Fitting a nanobody to a PemK/MazF family toxin

This site asks a binder to cover exposed nonpolar side chains while accommodating the backbone groups and charges around them. It spans strands, loops and one face of a helix, and any polar group that loses its water on binding needs a new partner. The target is a type II toxin-antitoxin system PemK/MazF family toxin from Verrucomicrobiota.

Target sequence: MPLARRGEIWLIDLGFAAKTRPAVVLSVGFSDDERAIVSFVPRTTSVRGTRYEVPHIARGFEPGAFDAQGISGLPSAKLIRKLGGVEPAVLAAVEDSVRRWLGLA

Starting nanobody: EVQLVESGGGLVQPGGSLTLSCAASGSISGILAMAWYRQAPGKKRELVAGIYSSGDTGYMDSVKGRFTISRDNAKNSVYLQMNSLRAEDTAVYYCAAFYKSATDNNWYWGQGTLVTVSS

All structures and binding outcomes here are computed predictions, not measurements.

At the start, binder Y52, F98 and W107 gather around target P55, while binder K100, D104 and N105 meet the target helix at A93, D96, S97 and R100. Each step mutates the binder's baseline, meaning the best design so far, and is judged against it.

The first step, L32Y, is inferior by the score. Binder L32, in CDR1, only grazes A89 and A93 on the target helix, and with tyrosine there the complex has no reliable predicted arrangement. The larger ring may be hard to fit beside the helix.

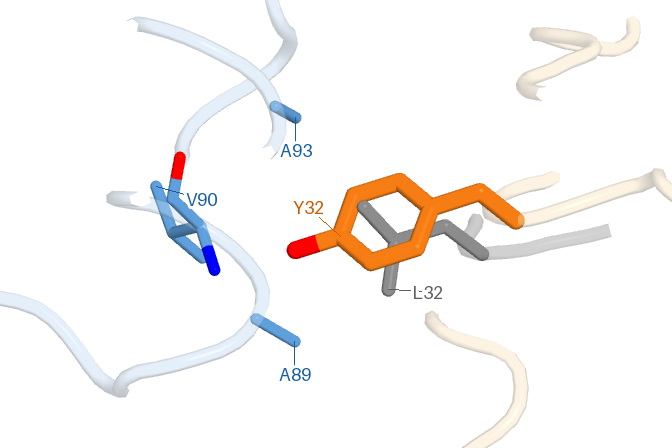
L32Y near target A89, V90 and A93, with the old side chain gray, the new one orange and target residues blue. Here and below, any dashes link polar atoms that lie close in one sampled model; the text follows the consensus of the predictions, so the two can differ.

N105P, in CDR3, also scores as inferior. Binder N105 hydrogen-bonds to target S97 and the backbone of target A93, and uses its own backbone to bond to target R100. The variant cannot be placed with confidence. Proline has neither a side-chain amide nor a backbone NH, and it restricts the loop, so it probably disrupts this network.

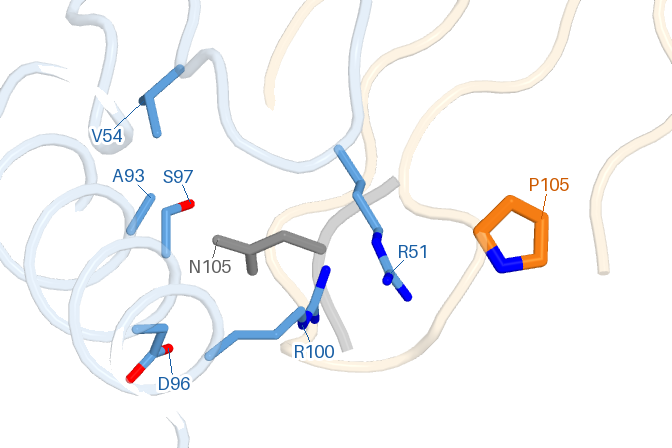
N105P laid onto the earlier design's pose, with target A93, S97 and R100.

G58A, in CDR2, is superior by the score and becomes the baseline. The glycine hardly reaches target I57 and P63, whereas alanine rests against both. Elsewhere, binder A33 gains contact with target P55, and binder L47 with target V47. The added methyl group seems to fill a small nonpolar gap and help the neighboring surfaces settle together.

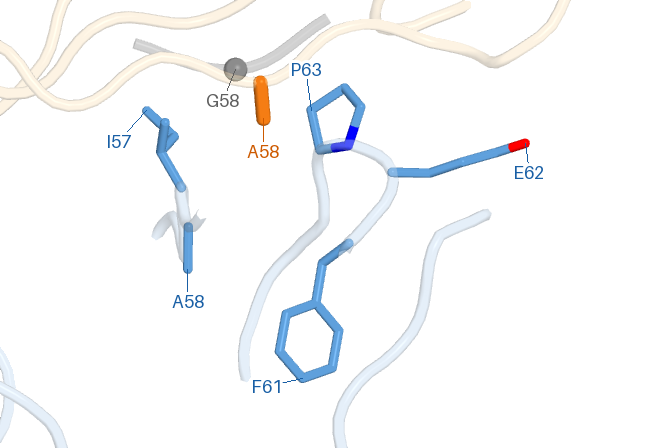
G58A with target I57, F61, E62 and P63.

With I51V/F98Y the score is essentially unchanged, and neither mutation is kept. Binder position 51, in CDR2, only brushes target I57 with either side chain. In CDR3, Y98 retains the phenylalanine's packing on target V54 and P55 but loses A93. Binder A102 and N105 gain hydrogen bonds to target R100, while N105 gives up target S97, so the gains and losses may cancel.

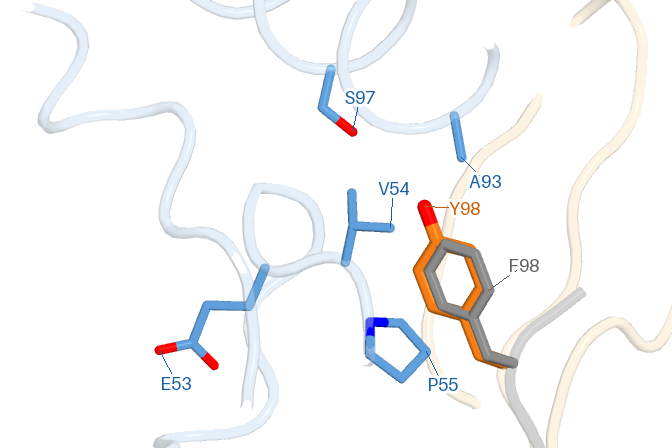
F98Y with target V54, P55, A93 and S97.

G50I/I51Y is far inferior by the score. Both original CDR2 residues make only glancing contact with target I57, and no dependable pose emerges once they are enlarged. Crowding at the interface or within the nanobody is plausible, though the two mutations cannot be separated here.

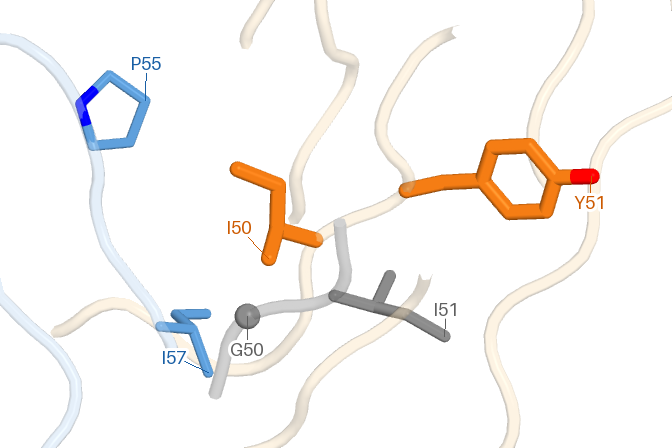
G50I/I51Y beside target P55 and I57.

Y52R/F98L gives a far inferior score as well. In this baseline, binder Y52 in CDR2 lies against target P55, H56, I57 and V90 and hydrogen-bonds to the backbone of P55 and I57. Binder F98 covers target V54, P55 and A93. The variant has no trustworthy placement, perhaps because it removes both rings and brings a charge to a largely nonpolar patch.

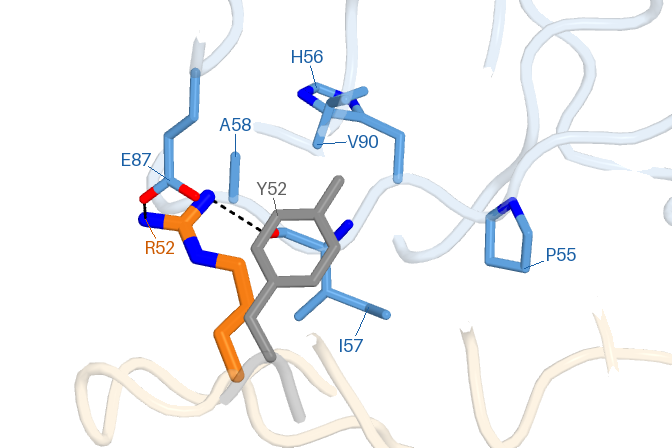
Y52R with target P55, H56, I57 and V90.

The score puts D104N, in CDR3, down as inferior. Binder D104 forms a salt bridge with target R100 in the starting design, but in the current baseline it scarcely touches that arginine. Asparagine makes a hydrogen bond to it, so the contacts alone do not explain the result. Losing the longer-range attraction between opposite charges may outweigh the new bond.

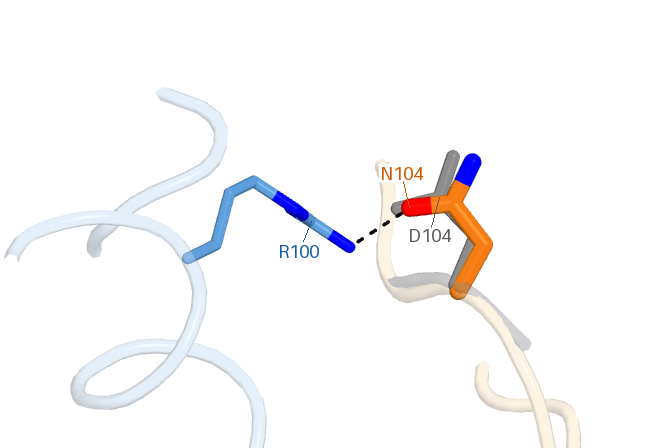
D104N beside target R100.

D56G/S101R proves far inferior by the score. In CDR2, binder position 56 stays at the fringe of target I57, while in CDR3, position 101 trades a faint contact with target D96 for one with R100. The clearer losses are elsewhere: binder A33 and Y52 stop packing against target P55, and binder L47 leaves target V47. A more flexible CDR2, or one arginine approaching another, could shift the whole fit.

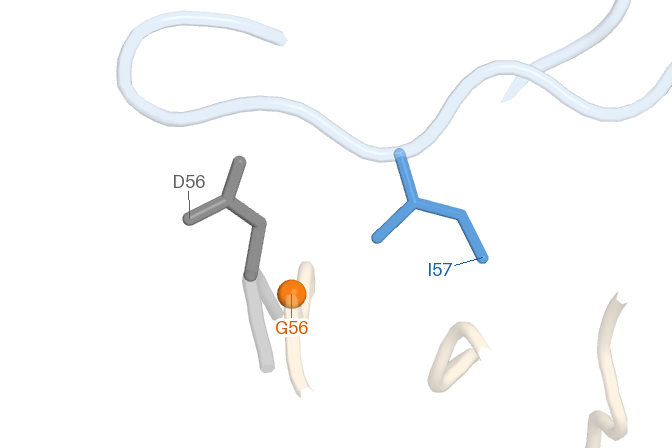
D56G beside target I57.

For W107Q, the score is far inferior to the baseline's. Binder W107, in CDR3, lies across target G49 and P55 and hydrogen-bonds to the backbone of target E53. Glutamine can donate a hydrogen bond too, but it offers much less surface than the indole, which may be why no convincing complex is predicted.

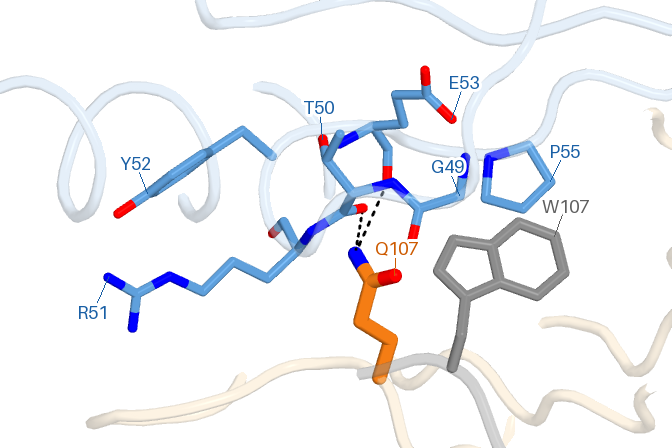
W107Q with target G49, T50, E53 and P55.

Next door, N106E is likewise far inferior by the score. Binder N106 just reaches target R51, and glutamate makes no persistent target contact despite the prospect of a salt bridge. Binder A33 loses its packing on target P55, and binder D61 its backbone hydrogen bond to target E62. These remote losses suggest a change in loop shape or docking angle.

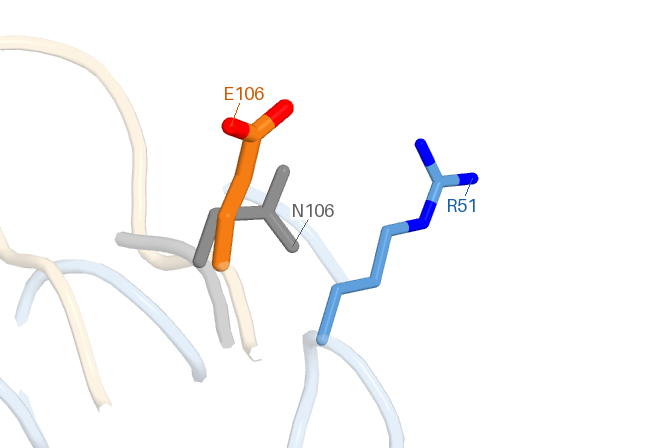
N106E beside target R51.

N105D comes out far inferior by the score. The binder's asparagine packs against target A93 and hydrogen-bonds with A93, S97 and R100, whereas the aspartate variant cannot be positioned reliably. The shape hardly changes, so chemistry is the likely cause: the side chain stops donating hydrogen bonds and brings a negative charge near target D96.

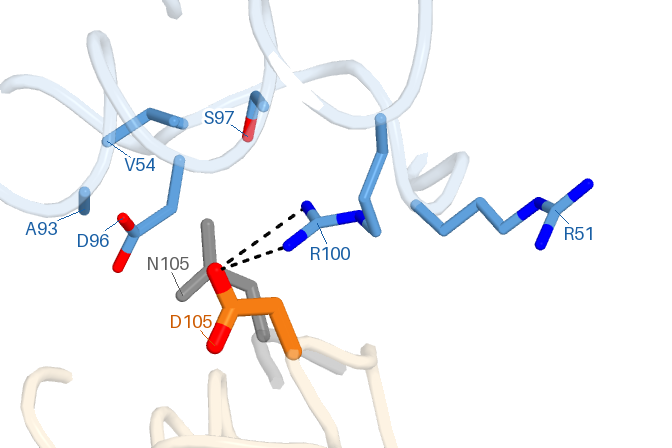
N105D with target A93, D96, S97 and R100.

Y52S/F98Y is superior by the score, and both mutations join G58A in the baseline. Serine gives up the tyrosine's broad packing and backbone hydrogen bonds, merely skimming target I57, while binder Y98 holds target V54 and P55 without A93. Binder S54 gains a hydrogen bond to target E87. Binder N105 now leans on target R100 but loses its bond to S97, and binder A58 no longer packs against target I57.

With so much contact lost, the improvement is not obvious from the structure. A smaller residue at binder position 52 may let CDR2 approach target E87. F98Y brings no net gain in its earlier pairing with I51V, but neither of the present mutations is tested alone, so the credit belongs to the pair.

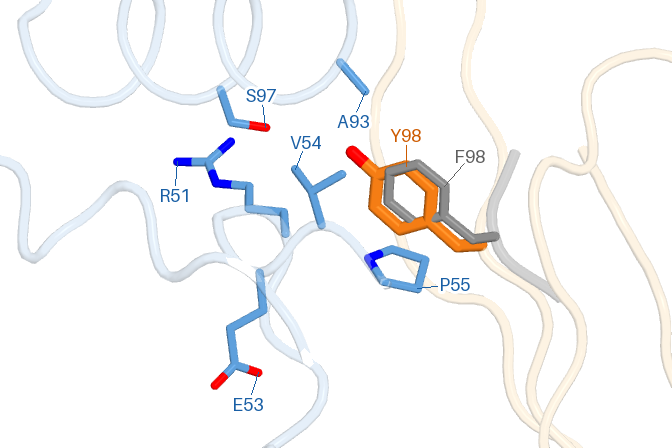
F98Y with target E53, V54, P55 and A93.

W107R scores as inferior to this new baseline. Arginine preserves the tryptophan's packing on target G49 and P55 and its bond to the E53 backbone, but not the bond that this baseline makes to the backbone of target T50. Binder L32 gains target V90, while binder K100 loses its packing on target A92 and A93 and its salt bridge to D96. A long side chain with a flat end appears to be only a partial substitute for the indole.

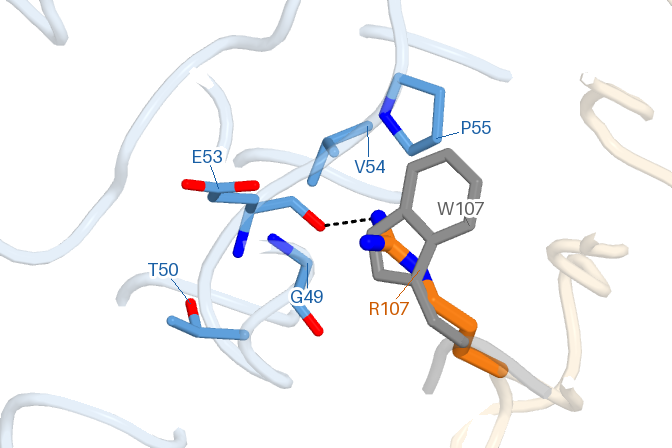
W107R with target G49, T50, E53 and P55.

Y59M, in CDR2, earns a superior score and is carried forward. Tyrosine and methionine both make only marginal contact with target E62 and P63, and the one change elsewhere is that binder N105 stops packing against target R100. The contacts do not account for this gain.

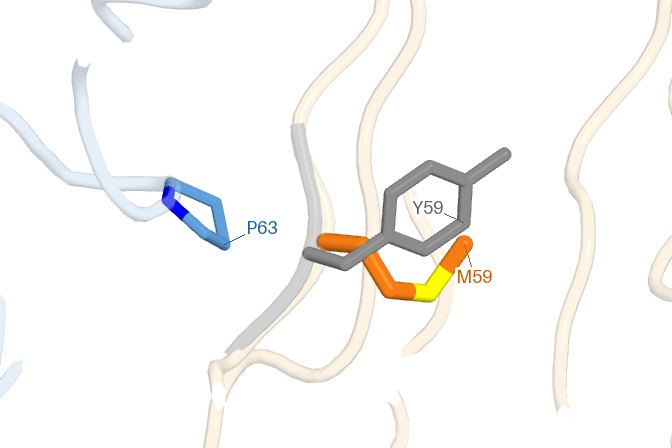
Y59M beside target P63.

S52V/S54R is about level by the score, so the baseline stands. Valine packs against target I57, which serine hardly reaches, and arginine replaces the hydrogen bond to target E87 with packing and a salt bridge. Binder A58 regains target I57, and binder N105 gains hydrogen bonds to target A93 and R100. The cost of desolvating and ordering an arginine may offset these additions.

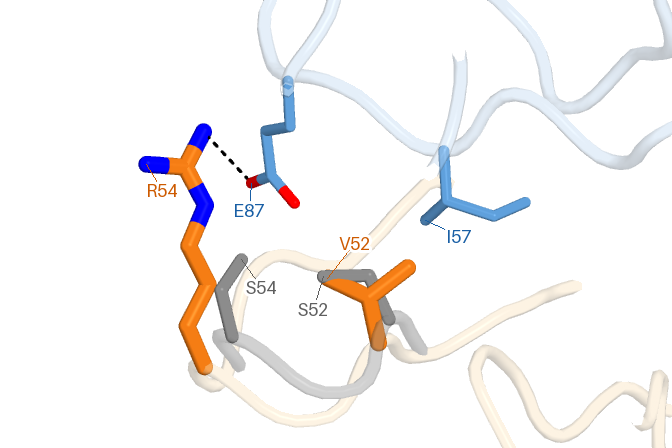
S52V/S54R with target I57 and E87.

By the score, L32I/S52K is inferior. Binder L32 by now rests on target A89, and isoleucine keeps no steady contact there. The lysine lies along target I57 and forms a salt bridge with E87, but binder S54 loses its hydrogen bond to that same glutamate. The new bridge may simply displace an existing interaction while the helix contact is lost, though either mutation could be responsible.

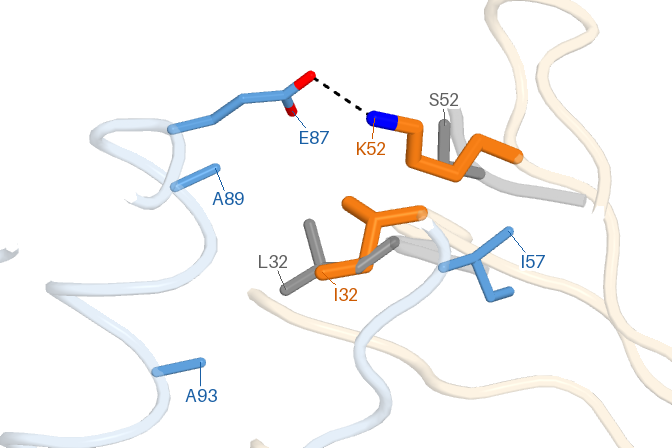
L32I/S52K with target I57, E87, A89 and A93.

G50W is far inferior by the score. Binder G50 sits just within reach of target I57 and P63, and the tryptophan variant has no credible predicted pose. Taken with G50I/I51Y, this suggests that the glycine's sparse contacts do not signal room for a large side chain.

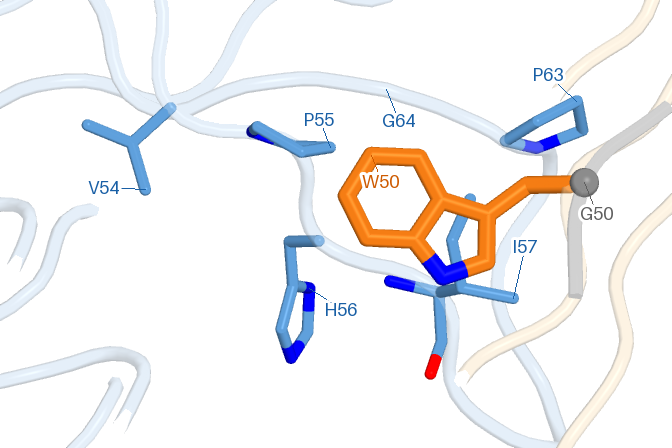
G50W laid onto the earlier design's pose, with target P55, I57 and P63.

A33E, in CDR1, yields a far inferior score. The binder's alanine packs against target P55, and glutamate keeps that contact while extending to target I57. The added contact puts a charged side chain against nonpolar ones, where it probably sheds water without finding a compensating partner.

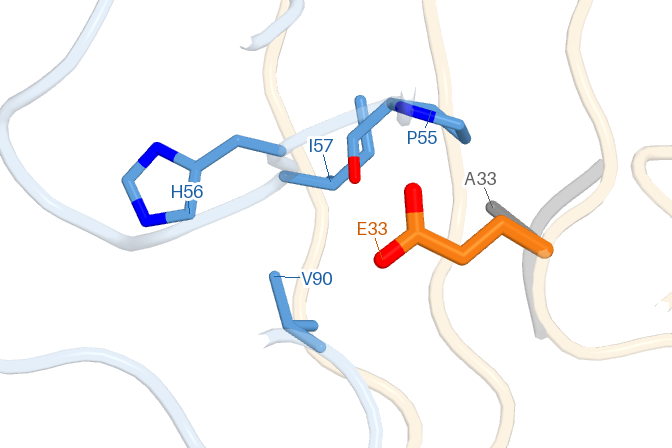
A33E with target P55, H56, I57 and V90.

The best design overall carries Y52S/G58A/Y59M/F98Y. It is far superior to the starting nanobody by the score, and its interface is predicted with confidence.

Final nanobody: EVQLVESGGGLVQPGGSLTLSCAASGSISGILAMAWYRQAPGKKRELVAGISSSGDTAMMDSVKGRFTISRDNAKNSVYLQMNSLRAEDTAVYYCAAYYKSATDNNWYWGQGTLVTVSS

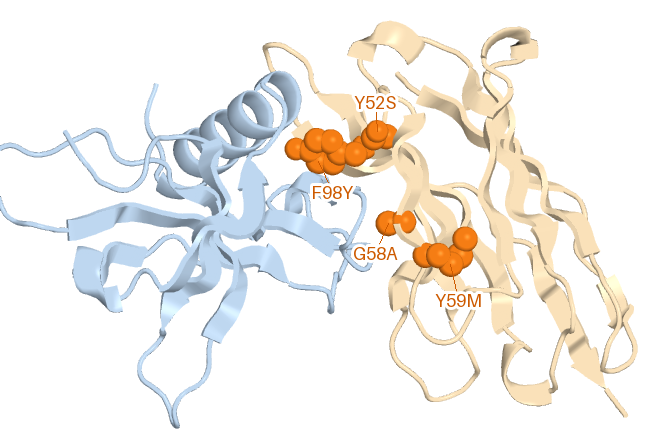
The whole final complex, with the target pale blue, the binder pale orange and the side chains that differ from the start as orange spheres.

The predictions favor a binder that covers target V54 and P55 with uncharged, closely fitting side chains: an aromatic ring at binder position 98, a small alanine at 33, and tryptophan at 107, which also reaches target G49 and bonds to the E53 backbone. Alongside these, binder A58 and framework L47 cover target P63, and framework Y37 and L47 meet target V47. On the target helix, the favored arrangement has binder L32 against target A89 and binder K100 paired with target D96.

Around that center, the predictions favor keeping binder D104, N105 and N106, even though only N106 is a prominent contact in the final model. In CDR2 they favor methionine at 59, serine at 52 in combination with Y98, and a partner for target E87 at 54, where serine suffices. They disfavor bulk at binder position 50, tyrosine at 32, proline at 105, replacement of W107, and new acidic side chains at 33, 105 or 106. A positive charge at binder position 52 also fares poorly, although it is only tried alongside other mutations. On this surface, an extra contact or salt bridge does not by itself improve predicted binding.